A minibinder against an ArsR family transcription regulator

The binder covers a largely helical surface of an ArsR family transcription regulator from Lactobacillaceae, where polar and charged side chains mix with small hydrophobic ones. Every structure and binding change described here is computed, and none is confirmed by measurement.

Target sequence: MENEMDHEMIVKRLAELMPPTDELSRITAIFKALGDPTRARIIYALAVSKLSVGELATGLALTQSNVSHQLTVLKQLKLVVGTRNGRNVHYQLADKHIISIFQQVAAHAEEADN

Starting binder, 65 residues: MTEAERLVESILELARNMMPPGQSEEEFKKLAMDMAEDQIEIAEDPEDKALKKRVKALAEERLNQ

In silico complex, binder last:
Amino acid sequence: MENEMDHEMIVKRLAELMPPTDELSRITAIFKALGDPTRARIIYALAVSKLSVGELATGLALTQSNVSHQLTVLKQLKLVVGTRNGRNVHYQLADKHIISIFQQVAAHAEEADN
Amino acid sequence: MTEAERLVESILELARNMMPPGQSEEEFKKLAMDMAEDQIEIAEDPEDKALKKRVKALAEERLNQ
């Protein structure tokens, strides 16, 4: 009886808590985007300062074309926002959650290695 | 292949990689065109913007075939 109630409660909670399939697809698309080394470097740079495409390209030793492609992906996933400043757009992370993902993963990796 | 043509192929591949399974052709086309427009906005100098506008036009042409 006790194990049957615990099992039935777990199954019900999973059904109630599982995100819809389209939401899961969006979440996994975000993780897939964050797993790219070049996009990760861009995210770390934007955690430090608002930067233009030219500044990102120079600072990370990337071509402007490469940075543009990466920003296009990040912008479509709403991970960065651009603010026009004259002729140039300056980018920043959409919020602090984005860099916190990397920080939590880095903390986990440090603990697992030790 | 021209630079614009390479960029169109690059945009189309990016859009395909971002699409969920079961995606409609119309949703794919909208995403690809939105990405092409974003690249125009991202471009900093007039020559690069002109290139990105040609890329958007070429992408639209290919997607309507």

The binder's first two helices meet the target helix that carries S68, H69, T72, K75 and Q76, and binder E44, in a loop, hydrogen bonds to the backbone of target V53 and G54. Each design is compared with the parent sequence, meaning the best so far. Substitutions are always in the binder.

The first design combines E41Y in helix 2 with K52Y in helix 3. E41 forms a salt bridge with target K75, and K52 grazes target S68. Together the changes decrease the binder's predicted affinity. The model cannot place this variant reliably. Trading charges for bulky rings may disturb this polar edge, but the two effects cannot be separated.

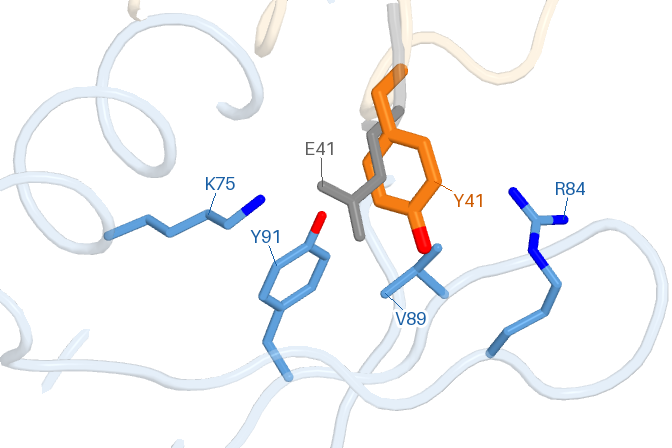
E41Y beside target K75, R84, V89 and Y91, with the old side chain gray, the new one orange and target residues blue. Dashes in these pictures mark polar contacts in a single prediction; the description keeps to bonds found in a majority of the models.

I42L alters a helix 2 residue that rests against target V53, S68, L71 and T72. When it is applied, contact with the target should persist about unchanged. Leucine keeps these neighbors and reaches target Y91, while binder Q39 gains hydrogen bonds to target T72 and the S68 backbone. The patch seems to accept either aliphatic shape. The parent keeps I42.

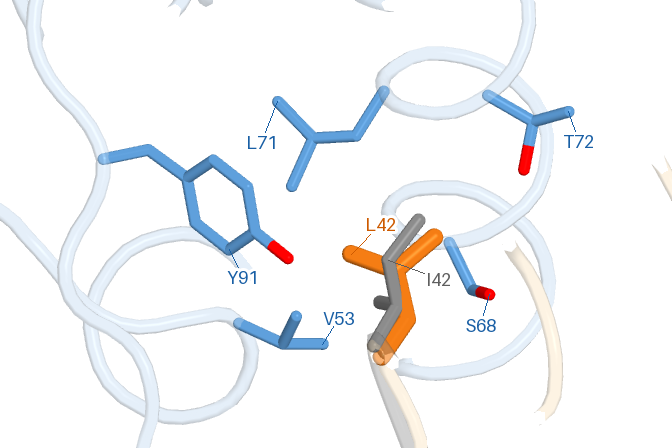
I42L among target V53, S68, L71, T72 and Y91.

Next, D34T accompanies I42W in helix 2. D34 only brushes target Q76, while I42 occupies the patch just described. Placed in the parent sequence, the pair shifts predicted binding unfavorably. No dependable binding mode emerges. Tryptophan may be too large for a site that takes isoleucine or leucine, though D34T could contribute.

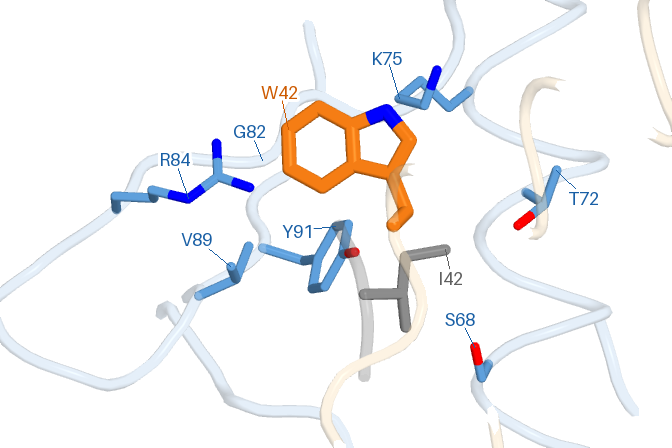
I42W near target S68, T72, K75, G82, R84, V89 and Y91.

E41D shortens the acid that pairs with target K75. The modelled interface is plausibly as stable as before. Aspartate keeps the salt bridge, presumably because the flexible lysine can meet either length. E41 stays.

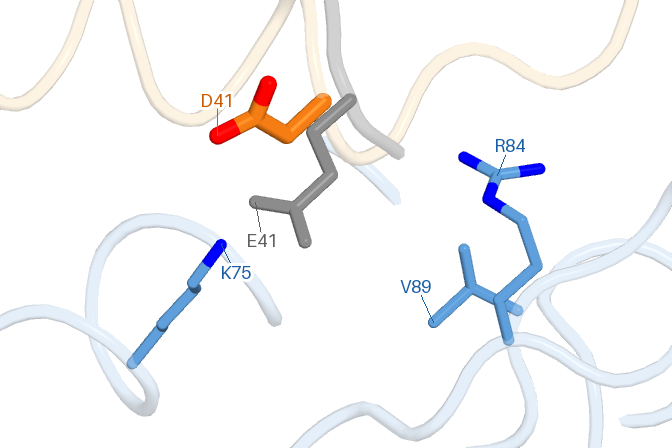
E41D with target K75, R84 and V89.

M18L replaces a helix 1 methionine lying against target V73 and L77. The binder is expected to hold the target about as firmly. Leucine touches the same residues, which suggests that hydrophobic character matters more here than exact shape. M18 stays.

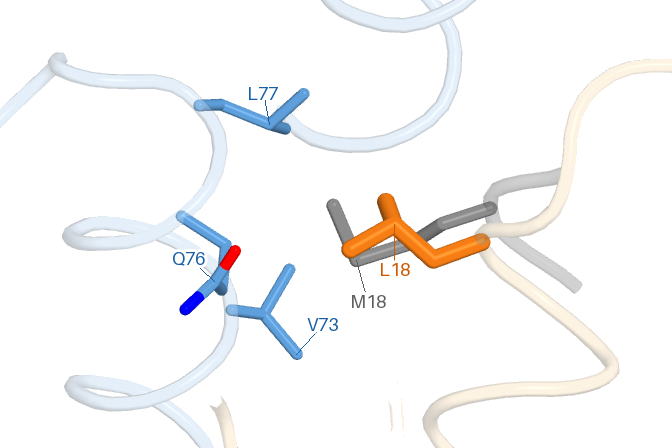
M18L beside target V73, Q76 and L77.

D38V changes a helix 2 aspartate that lies along target K75, forms a salt bridge with it and hydrogen bonds to target Q76. This binder underperforms the parent sequence in the prediction. Its placement becomes uncertain. Valine can make neither polar interaction, and its branching suits a helix poorly, so either could account for the loss.

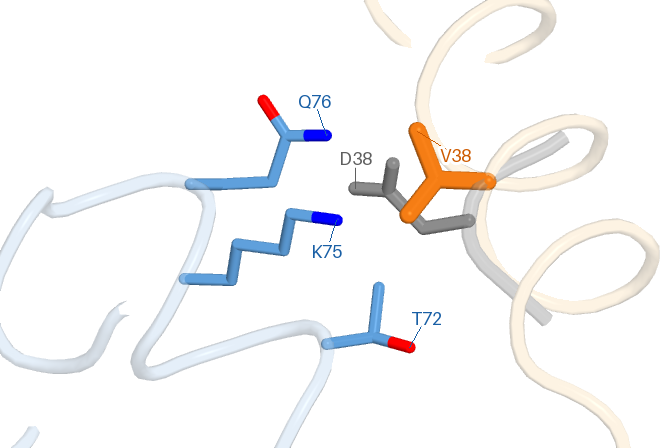
D38V facing target T72, K75 and Q76.

D34S substitutes the aspartate at the margin of target Q76. The change leaves predicted affinity essentially unaltered. Serine does hydrogen bond to Q76, but an exposed bond competes with water and may add little. It is not carried forward.

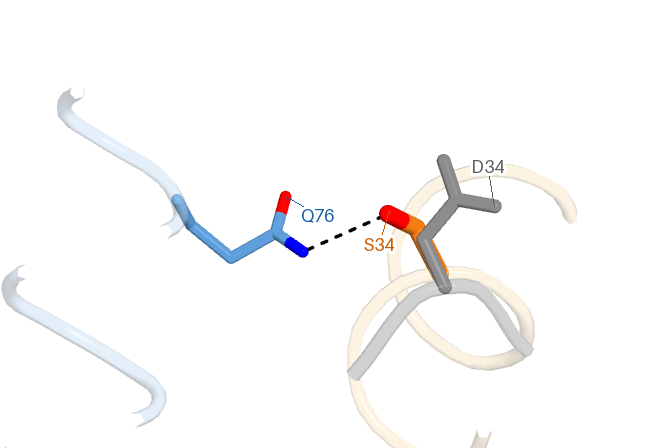
D34S next to target Q76.

S10Q in helix 1 is combined with E41D. S10 hydrogen bonds to target H69, and E41 pairs with target K75. With both applied, binding should remain about the same. Glutamine only skims H69, D41 keeps the salt bridge, and binder E44 loses contact with target N88. The S10 hydrogen bond appears dispensable here, and the parent is retained.

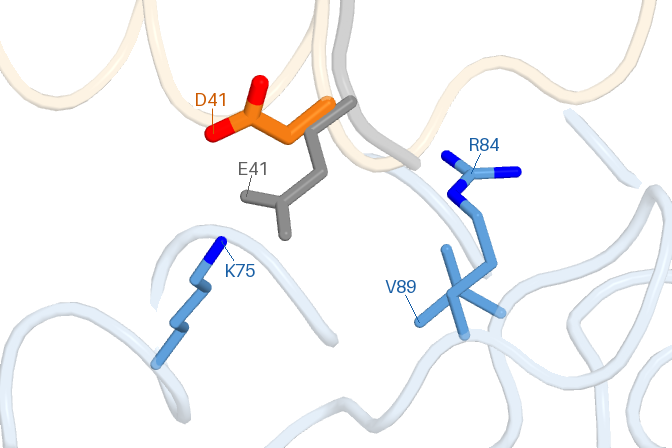
E41D near target K75, R84 and V89.

D34N removes the charge from the residue brushing target Q76. In the parent sequence, it leaves predicted binding roughly where it was. Asparagine makes equally faint contact, so the charge seems to matter little. D34 stays.

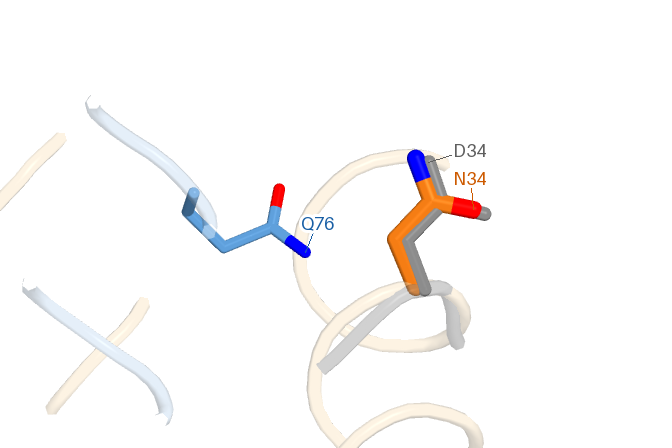
D34N next to target Q76.

L14K in helix 1 comes with D38M. L14 leans on target H69, and D38 engages target K75 and Q76. The resulting interface is plausibly less stable. The model finds no trustworthy arrangement. Losing the aspartate again fits the D38V result, but a charge in place of hydrophobic L14 may also be costly.

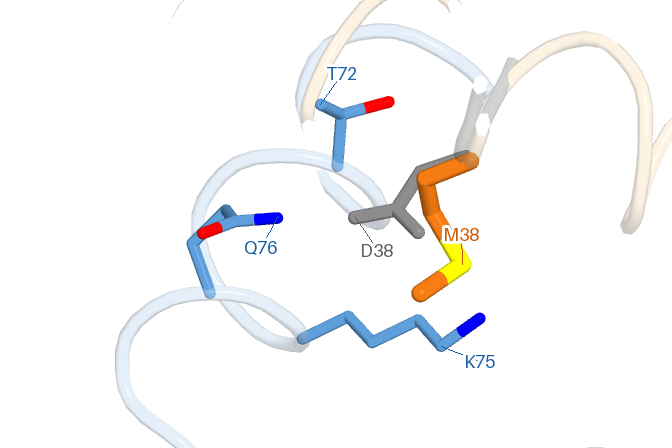
D38M, with the variant laid onto the earlier design's pose, near target T72, K75 and Q76.

L31K and D34Y both lie in helix 2, where L31 sits against target Q76 and D34 scarcely reaches it. With the pair, the binder is predicted to hold the target far more firmly. Both new side chains lie against Q76. Binder E3 gains a hydrogen bond to target S65, binder L7 meets target H69, and binder P20 meets target D22. Meanwhile the contacts of binder M18 with target V73 and binder M35 with target T72 disappear, as does the E41 salt bridge, which is evidently not essential.

The tyrosine ring may cover Q76 as smaller residues cannot, and the scattered changes suggest that the binder settles differently. Neither substitution is tested alone, so they share the credit. This design becomes the parent sequence.

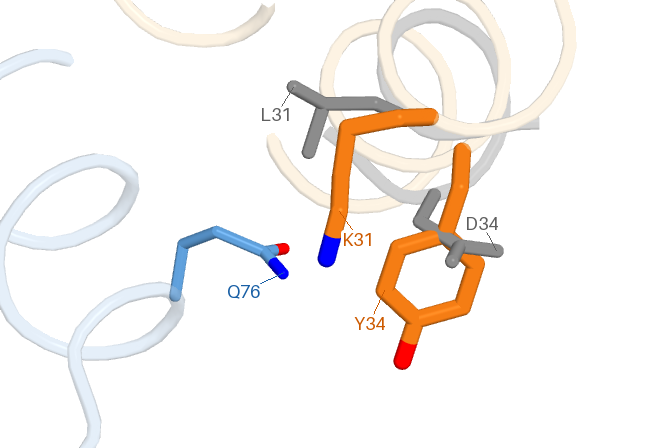
L31K and D34Y beside target Q76.

P20V alters the loop proline now touching target D22. The variant is predicted to perform like the parent sequence. Valine keeps the contact, so the proline ring seems unnecessary for it. P20 stays.

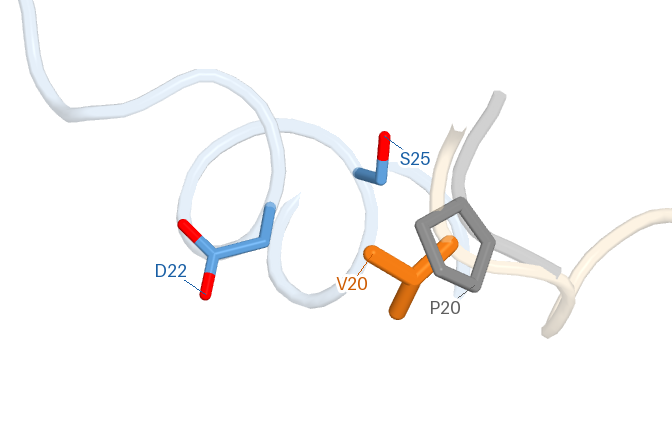
P20V near target D22 and S25.

E3R reverses the charge of the helix 1 residue that hydrogen bonds to target S65. The change sharply decreases predicted affinity. The binder's position is no longer well defined. Arginine cannot accept a hydrogen bond from serine as glutamate can, and a positive charge is less favorable at the start of a helix.

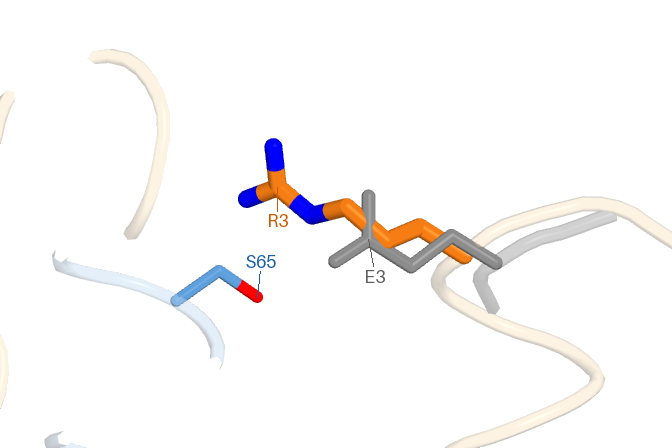
E3R near target S65, with the variant laid onto the earlier design's pose.

K52L replaces a lysine that, in the current parent, hydrogen bonds to target S68 and the S65 backbone. When it is applied, binding should weaken greatly. Leucine merely rests on S65. The binder also loses the E3 hydrogen bond, the P20 contact and the contact of Q39 with target T72. Added nonpolar contacts from binder I11, M18 and M35 apparently cannot replace the polar network around the serines.

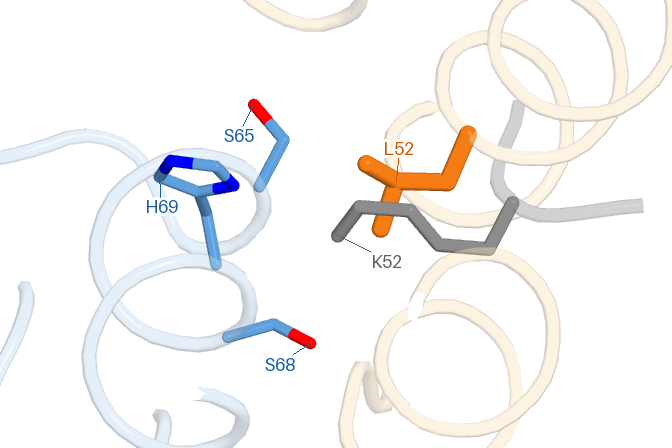
K52L with target S65, S68 and H69.

L7R in helix 1 is paired with K52E. L7 lies against target H69, and K52 bonds to target S65 and S68. Placed in the parent sequence, they shift predicted binding very unfavorably. No reliable complex results. Glutamate cannot donate the hydrogen bonds that lysine does, and arginine may crowd H69, but their shares are unknown.

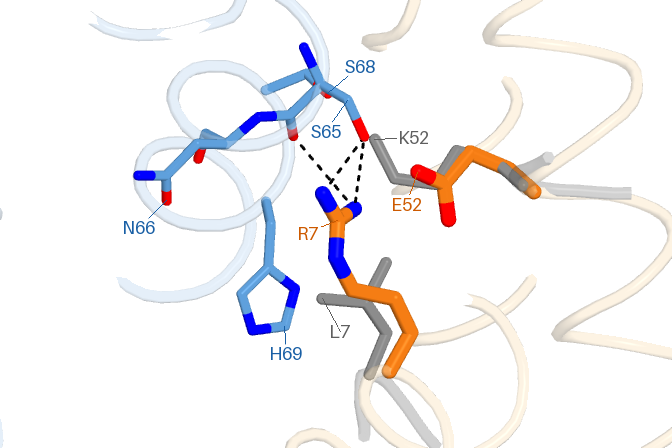
L7R and K52E near target S65, N66, S68 and H69.

Q39D changes a helix 2 glutamine that hydrogen bonds to target H69 and touches both H69 and T72. The modelled interface is plausibly more stable, by a clear margin. Aspartate keeps those contacts and adds a hydrogen bond to T72. Binder I11 also reaches H69, and binder K31 hydrogen bonds to target Q76. A short carboxylate seems well placed to bridge the histidine and threonine. Q39D joins L31K and D34Y in the parent sequence.

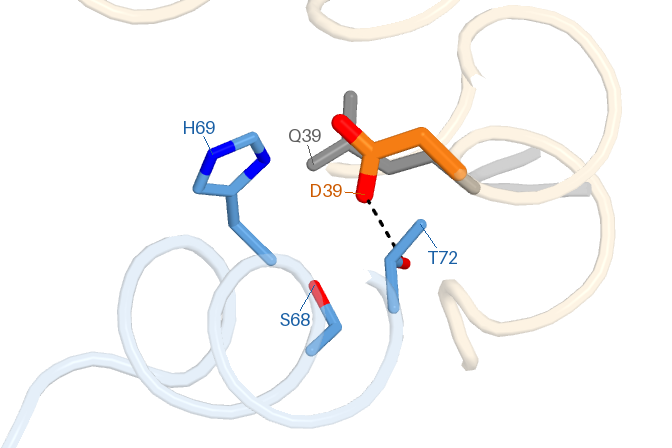
Q39D facing target S68, H69 and T72.

D39E lengthens the acid bridging target H69 and T72. The binder is expected to hold the target just about as firmly. Glutamate bonds to H69 but not T72, and binder S10 and I11 no longer press against H69. The advantage over glutamine may therefore owe more to charge than to the T72 bond. D39 stays.

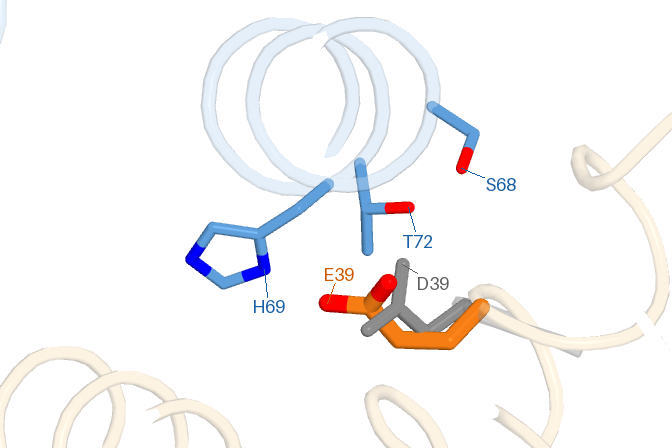
D39E facing target S68, H69 and T72.

K52R keeps the positive charge on the residue bonded to target S68 and the S65 backbone. This binder falls far short of the parent sequence in the prediction. Arginine preserves those bonds and adds another to S65, as does binder D48. However, binder E44 loses its hold on the backbone of target V53 and G54, and binder I11 leaves target H69. The larger group may push the binder out of register, so charge alone seems insufficient.

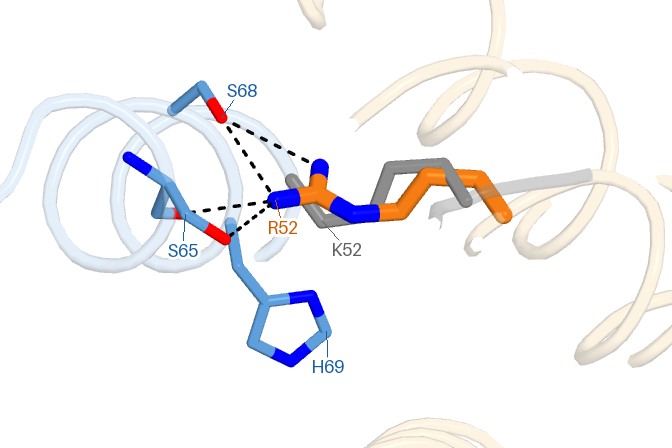
K52R with target S65, S68 and H69.

D45M replaces a loop aspartate in faint contact with target Q64. The change greatly decreases predicted affinity. The model cannot settle on a placement. So slight a contact does not explain the result, though the aspartate might help shape the loop that carries E44.

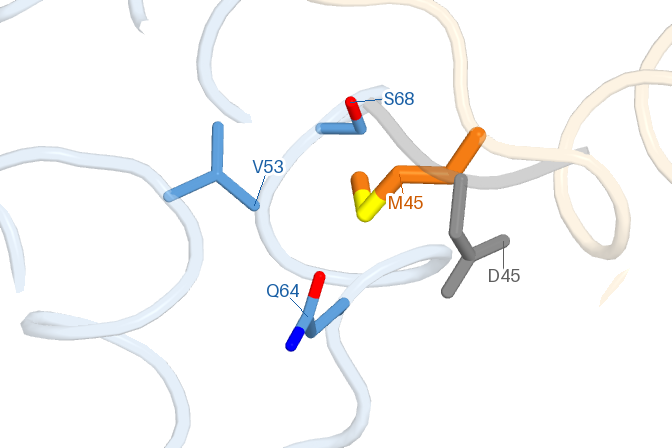
D45M near target V53, Q64 and S68.

The best design carries L31K, D34Y and Q39D. It is predicted to bind far better than the starting binder, and its interface is modelled with confidence.

Final binder: MTEAERLVESILELARNMMPPGQSEEEFKKKAMYMAEDDIEIAEDPEDKALKKRVKALAEERLNQ

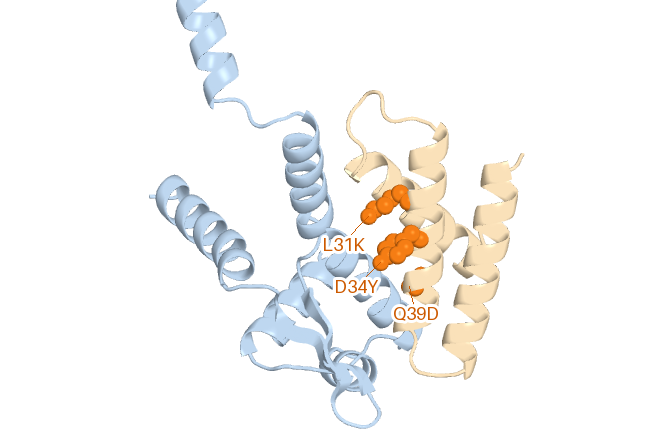
The final complex, with the target pale blue, the binder pale orange and the side chains that differ from the start shown as orange spheres.

For this target, the predictions favor a binder that follows the helix from target S65 to L77 with closely matched chemistry. At the serine end they favor glutamate at binder position 3 and specifically lysine at 52. In the middle they favor an acid of either length at 39, facing target H69 and T72, and isoleucine or leucine at 42. Farther along they favor aspartate at 38 for target K75 and Q76, and K31 together with Y34 against Q76. Hydrophobic binder residues at 7, 11, 14 and 18 line target H69, V73 and L77 in the model, while E44 holds the backbone of target V53 and G54.

Binder positions 10, 18, 20 and 41 tolerate the modest changes tried. The predictions disfavor arginine at 3, nonpolar residues at 38, methionine at 45 and every tested replacement of K52. Designs with tryptophan at 42, tyrosine at 41 or a positive charge at 7 or 14 also fare worse, though each carries a second substitution. Extra hydrogen bonds or nonpolar contacts do not by themselves improve predicted binding, especially when existing polar contacts are lost in exchange.